Scientist: The target is the putative peroxiredoxin bcp from Desulfurella.

Target sequence: MDVNDKVENVIGQSIGYVVNLNDFKGKKNIVLYFYPKDNTPGCTRQAMDFNAHLGAFEALDTVVIGVSIDSIDSHKKFIENYGLKFPLISDSDKQLVSSFDVVKADSKRGSAKRTTFLIDKNLTIRYIWRNVKVANHTQEVLNKIKELKL

Starting minibinder: SLMATRRELRELLRLIRRRLRAAGVKRRITRRYMRWLRREIRRLGGNVSFDDVSEVIGDIERFPVPVGVMALDITEEFAEEIRRRRAQ

Backbone model:
Amino acid sequence: MDVNDKVENVIGQSIGYVVNLNDFKGKKNIVLYFYPKDNTPGCTRQAMDFNAHLGAFEALDTVVIGVSIDSIDSHKKFIENYGLKFPLISDSDKQLVSSFDVVKADSKRGSAKRTTFLIDKNLTIRYIWRNVKVANHTQEVLNKIKELKL
Amino acid sequence: SLMATRRELRELLRLIRRRLRAAGVKRRITRRYMRWLRREIRRLGGNVSFDDVSEVIGDIERFPVPVGVMALDITEEFAEEIRRRRAQ
């Protein structure tokens, strides 16, 4: 998946429902971010940072969706532990990490590299942060949405 | 990436230990955490950036997550301080 690719028909299991990116077409931009593993310091910091700024994303007609290969049960615990208010997709079959080309090269479990995709209301990828450093990343994403006038 | 000198890494490690103890992290947990962190930084070899340190801290699973989050915050604050020192 590269900039200008369409992400139509991307579907993932969340807690108690299925996330289908097509449901946002014409309505919301999507910040689709991949992370290595629930309940680790870096991934926790990143999720908390996004969570603290959901109001700012909403003001930009943007939803945040997290993806990892962790199980639904792991995501349940992660959401509960940190009060997360945005969806987490369980990519336990690794289909999304493969199709988005974010599998960590050295990972035996097939964990995702920390990568963020900014997707517009036409389901077009407009920007990609590869090898994300958690510090300041939420603000980088908010600034990019504004810069691109999505 | 902001590269760290050996002296700066030693200063950072002392700061992390001090701040963890001040926040009430038990002495035994702090000692084990700092021993592990020093070992991991040494394993990275030469040419270590502050981003490399943050990645090591962020991936660890064997210690309580709040300890790691605190160490990440401290590392980022320290890196910004070093950036300011070098800009003078």

Colleague: All structures and binding outcomes here are predictions from modelled interfaces, not measurements.

Scientist: The first variant is Leu72Phe, in the binder's fourth helix, where leucine rests against the target's Pro41. Is it predicted to raise, lower or preserve binding?

Colleague: To lower it sharply. The phenylalanine lies against the target's Arg45 and Val134 instead of Pro41, and the binder's Glu76 loses its salt bridge to Arg45. The ring may be too bulky for the leucine's place beside the proline.

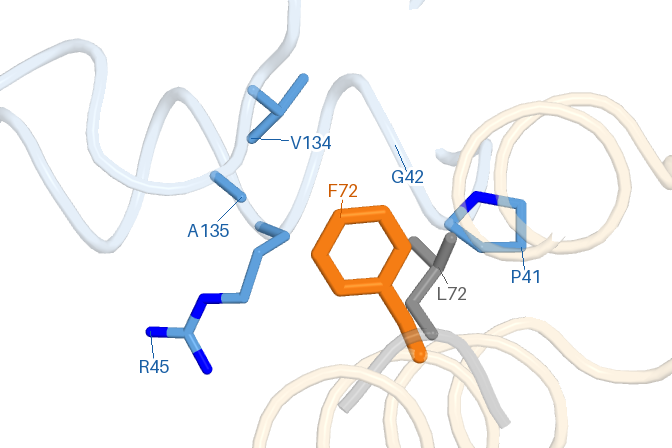
Leu72Phe near the target's Pro41, Arg45 and Val134, with the old side chain gray, the new one orange and target residues blue. These views use one predicted model apiece and draw its polar contacts as dashes; the text goes by what most predictions agree on, which may be fewer bonds.

Scientist: Glu55, in the binder's third helix, only brushes the target's Lys133. After Glu55Ile, is the binder expected to attach better?

Colleague: No, less well. Isoleucine makes no lasting contact with the target. Even a loosely placed negative charge may be useful near that lysine.

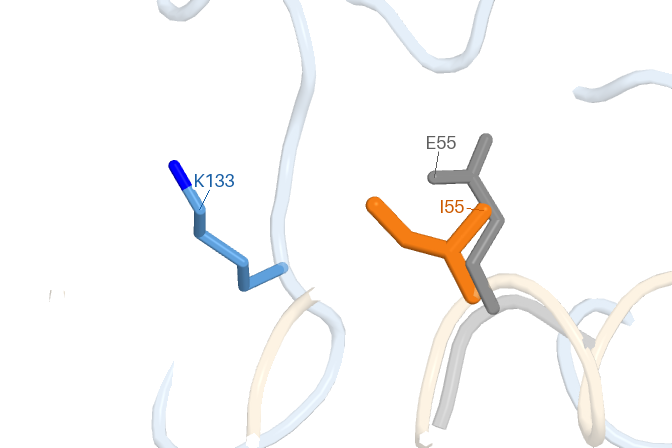
Glu55Ile beside the target's Lys133.

Scientist: Take Asp51Pro with Leu72Gly. The third-helix aspartate lies against the target's Lys133, and the leucine against its Pro41. Does the modelled grip weaken or strengthen?

Colleague: It weakens greatly, and the binder has no reliable placement. Proline can disrupt a helix, while glycine removes the side chain that met Pro41. Either could be responsible.

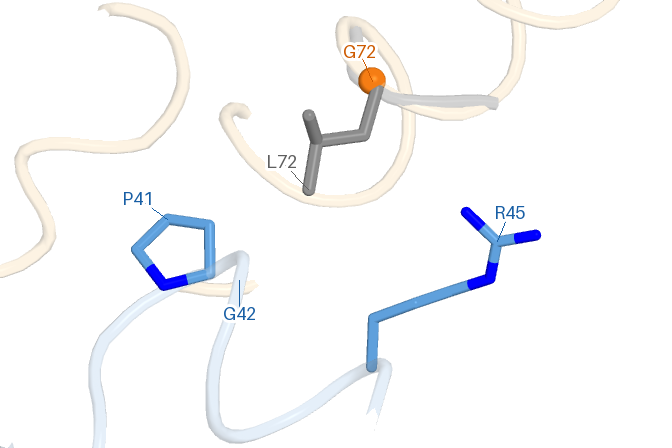
Leu72Gly, overlaid on the earlier design's pose, near the target's Pro41, Gly42 and Arg45.

Scientist: The binder's Ile60, in a loop, grazes the target's Pro41, while Val65, in the fourth helix, sits against the target's Asn39, Thr40 and Thr44. Which way do Ile60Val and Val65Ala together push predicted binding?

Colleague: Downward. Val60 settles against Pro41, but Ala65 only skims the valine's former partners, along with the target's Pro41 and Tyr82. Alanine may be too small to fill that spot, though the two effects cannot be separated.

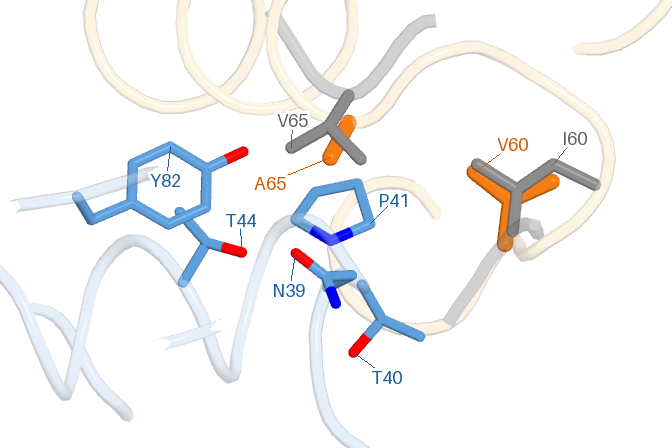
Val65Ala and Ile60Val with the target's Asn39, Thr40, Pro41, Thr44 and Tyr82.

Scientist: Suppose Val65Thr accompanies Leu72Phe, replacing that same valine and the leucine on the target's Pro41. Does the pair raise, lower or preserve computed binding?

Colleague: It lowers it greatly, leaving no trustworthy pose. Leu72Phe is already costly alone, so this says little about the threonine.

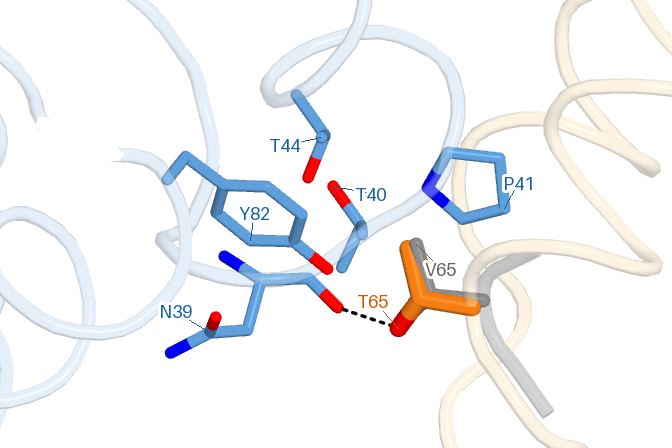
Val65Thr near the target's Asn39, Thr40 and Thr44.

Scientist: Then consider Val65Thr alone, at the contact with the target's Asn39, Thr40 and Thr44. Does it attach better than the working design in the model?

Colleague: No, less well. Threonine touches Asn39 and hydrogen-bonds to its backbone, but no longer nestles against Thr40 or Thr44. It has nearly valine's shape, with a hydroxyl replacing a methyl, so the site seems to value nonpolar packing above that hydrogen bond.

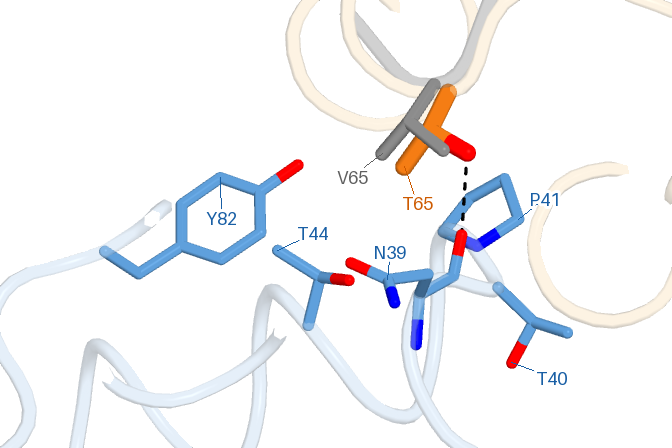
Val65Thr with the target's Asn39, Thr40, Pro41, Thr44 and Tyr82.

Scientist: Glu8, in the binder's first helix, has no persistent contact with the target. Should Glu8Asp weaken or strengthen the predicted grip?

Colleague: It strengthens it, so Asp8 enters the working design. Aspartate keeps the charge on a shorter side chain and makes no steady contact either. The interface does not explain the gain.

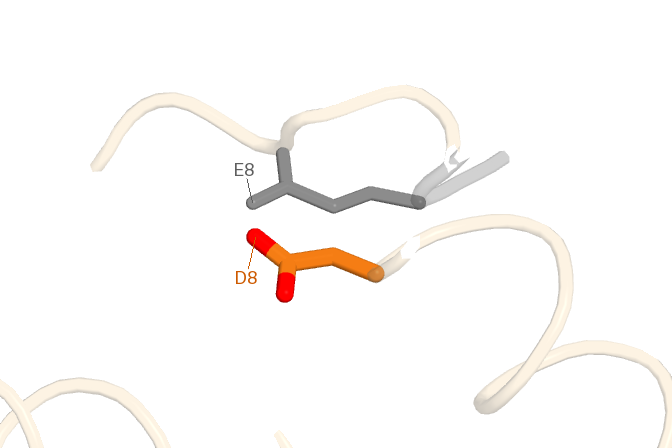
Glu8Asp, with no target residue close enough to be drawn.

Scientist: Next come Ile60Gln and Val69Ile. The loop isoleucine grazes the target's Pro41, and the fourth-helix valine presses on the target's Pro41 and Thr44. In which direction does computed binding move?

Colleague: Downward. Gln60 now leans on Pro41, and Ile69 keeps the valine's partners, so the contacts offer no clear explanation. A polar side chain beside the proline or extra bulk at 69 might be at fault.

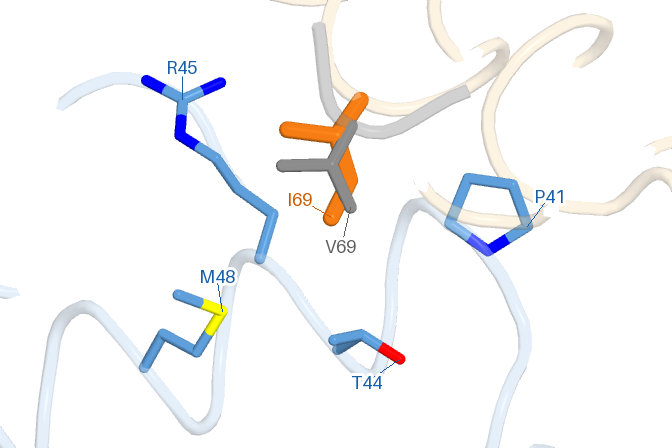
Val69Ile near the target's Pro41, Thr44, Arg45 and Met48.

Scientist: Ser54, in the binder's third helix, has no steady partner on the target. Glu76, in the fourth, forms a salt bridge with the target's Arg45 and touches its Ala135. Do Ser54Ala and Glu76Ala together raise, lower or preserve predicted binding?

Colleague: They raise it, and both join Asp8 in the working design. Ala54 has no steady partner either, and Ala76 just brushes Ala135, so that salt bridge is dispensable in this combination. Alanine favors helices, which might help, but neither substitution can be credited individually.

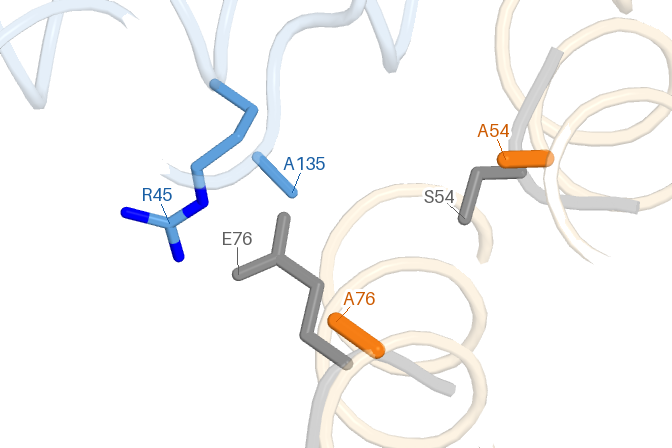
Glu76Ala and Ser54Ala, with the target's Arg45 and Ala135.

Scientist: Gly58, in the binder's third helix, makes a backbone-to-backbone hydrogen bond with the target's Gly42. With Gly58Arg, is attachment expected to be better?

Colleague: No, far poorer. Yet the hydrogen bond survives, and the arginine lies against Gly42 and hydrogen-bonds to the backbone of the target's Lys133. The binder's Asp59 even gains a salt bridge to the target's Arg114. These added contacts do not account for the loss. Perhaps a large, positive side chain is hard to accommodate where the backbones come so close.

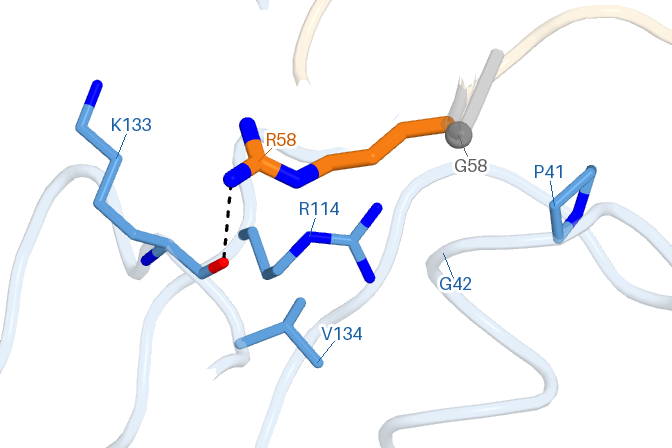
Gly58Arg among the target's Pro41, Gly42, Arg114, Lys133 and Val134.

Scientist: What about Asp51Tyr, replacing the aspartate against the target's Lys133? Does the modelled grip weaken or strengthen?

Colleague: It weakens greatly. Tyrosine still touches Lys133, but is bulky and uncharged. The lysine probably prefers a small acidic neighbor, even without a salt bridge.

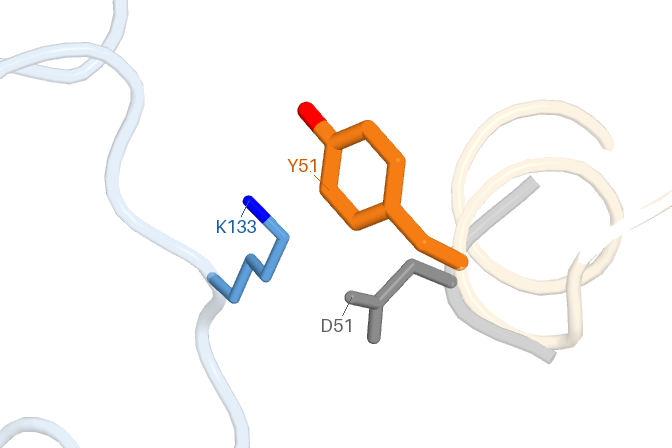
Asp51Tyr beside the target's Lys133.

Scientist: Ile57, in the binder's third helix, makes only glancing contact with the target's Pro41. Which way does Ile57Ala push predicted binding?

Colleague: Steeply downward. Alanine has no lasting target contact, the binder shifts position, and its Glu61 no longer rests against the target's Lys37. The isoleucine may support the shape of the binding face, mattering more than its light contact suggests.

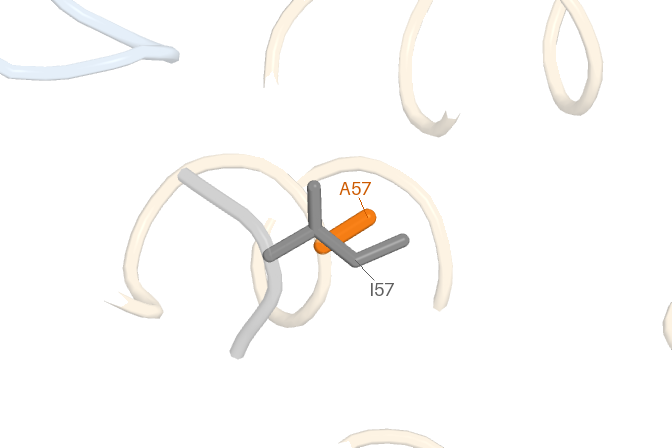
Ile57Ala, with no target residue near enough to be shown.

Scientist: Now Gly68Tyr with Ala76Arg, both in the binder's fourth helix. The glycine skims the target's Pro41, and the alanine its Ala135. Do they raise, lower or preserve modelled binding?

Colleague: They lower it greatly, and no dependable pose emerges. Tyrosine could crowd Pro41, while arginine brings positive charge near the target's Arg45. Either or both might matter.

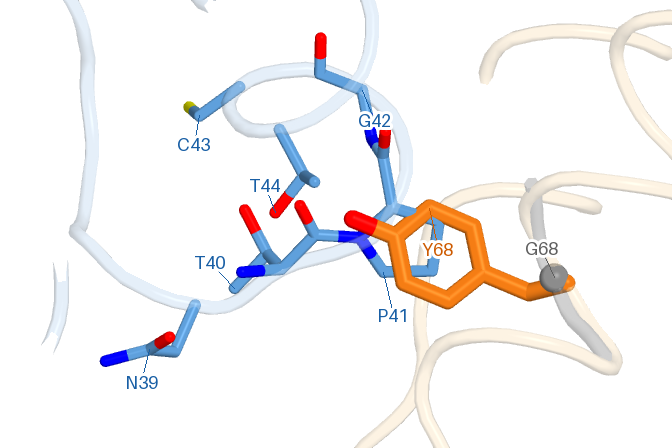
Gly68Tyr, overlaid on the earlier design's pose, near the target's Thr40, Pro41, Gly42 and Thr44.

Scientist: Returning to the binder's Ile57 and its light touch on the target's Pro41, is attachment predicted to be better after Ile57Met?

Colleague: No, it is poorer, though the loss is smaller than with alanine. Methionine keeps the glancing contact. Nonpolar bulk seems to help here, with isoleucine's branched shape fitting better than a flexible chain.

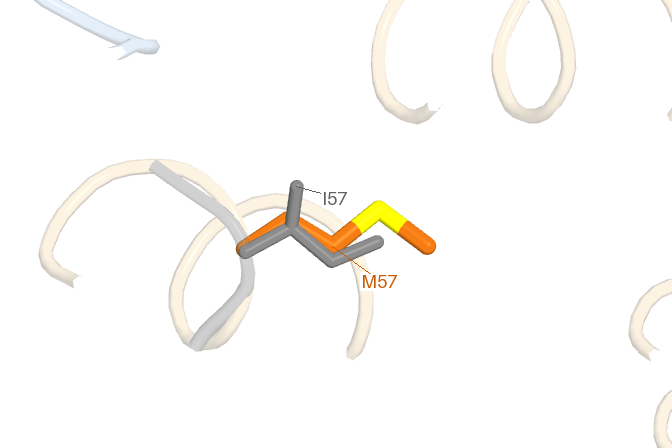
Ile57Met, with no target residue within drawing distance.

Scientist: Consider Val69Thr with Asp73Gly in the binder's fourth helix. The valine rests on the target's Pro41 and Thr44, and the aspartate forms a salt bridge with its Arg45. Is the grip expected to weaken or strengthen?

Colleague: To weaken greatly, with the binder's position left uncertain. The pair makes a nonpolar contact more polar, removes the acid facing Arg45 and may loosen the helix. Their separate costs are unknown.

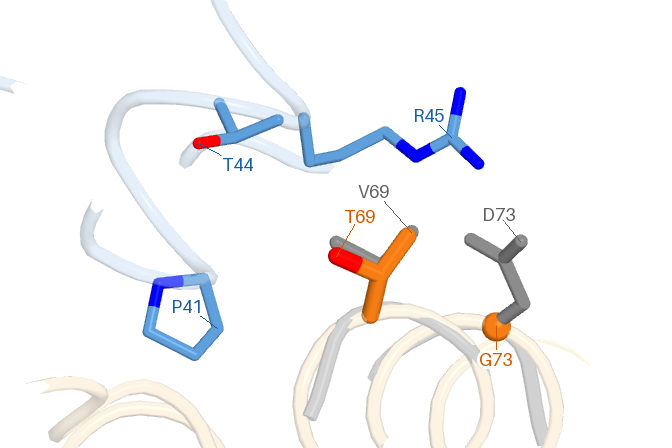
Val69Thr and Asp73Gly, overlaid on the earlier design's pose, with the target's Pro41, Thr44 and Arg45.

Scientist: In the working design, Val65 sits against the target's Asn39 and Thr44, and Asp73 pairs with its Arg45. Where do Val65Phe and Asp73Arg together send computed binding?

Colleague: Far downward, without a credible pose. Phenylalanine may overfill the valine's spot, and arginine would face another positive charge, but this variant cannot distinguish the two.

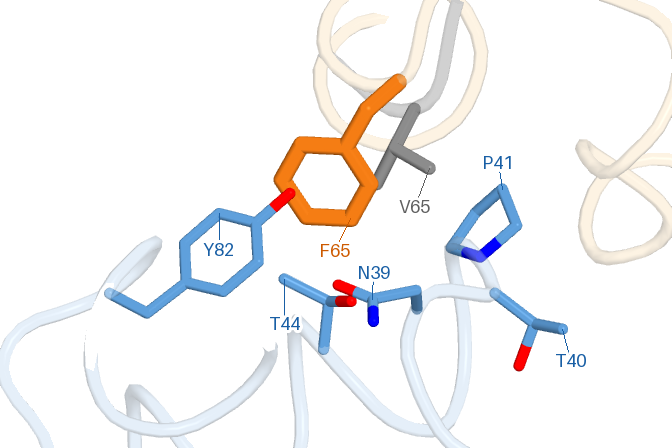
Val65Phe, overlaid on the earlier design's pose, near the target's Asn39, Thr40, Thr44 and Tyr82.

Scientist: Which design is best overall?

Colleague: The one carrying Glu8Asp, Ser54Ala and Glu76Ala. It is predicted to bind far better than the starting design, and its interface is modelled with confidence.

Final sequence: SLMATRRDLRELLRLIRRRLRAAGVKRRITRRYMRWLRREIRRLGGNVSFDDVAEVIGDIERFPVPVGVMALDITAEFAEEIRRRRAQ

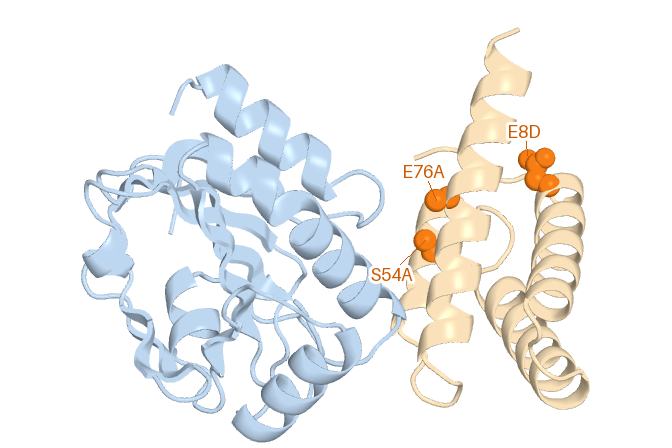
The whole final complex, with the target pale blue, the binder pale orange and side chains that differ from the start as orange spheres.

Scientist: What does this target want from a binder?

Colleague: The predictions favor modest nonpolar side chains around the target's Pro41 and Thr44: the binder's Val65, Val69 and Leu72, with Ile57 probably supporting them. They favor keeping glycine at 58, where the backbone bonds to the target's Gly42.

Around that center, the favored design sets acids against the target's positive charges: Asp51 and Glu55 near Lys133, Glu61 with Lys37, and Asp73 with Arg45. Glu61 is never varied, and Val69 and Asp73 change only alongside other substitutions, so their individual importance is less certain. Alanines at 54 and 76 are favored as a pair, and Asp8 for reasons the contacts leave open.

The predictions argue against aromatic rings at 51 and 72, arginine at 58, threonine at 65, a nonpolar replacement at 55, and shrinking or unbranching Ile57. An added hydrogen bond or salt bridge is not enough by itself to improve modelled binding.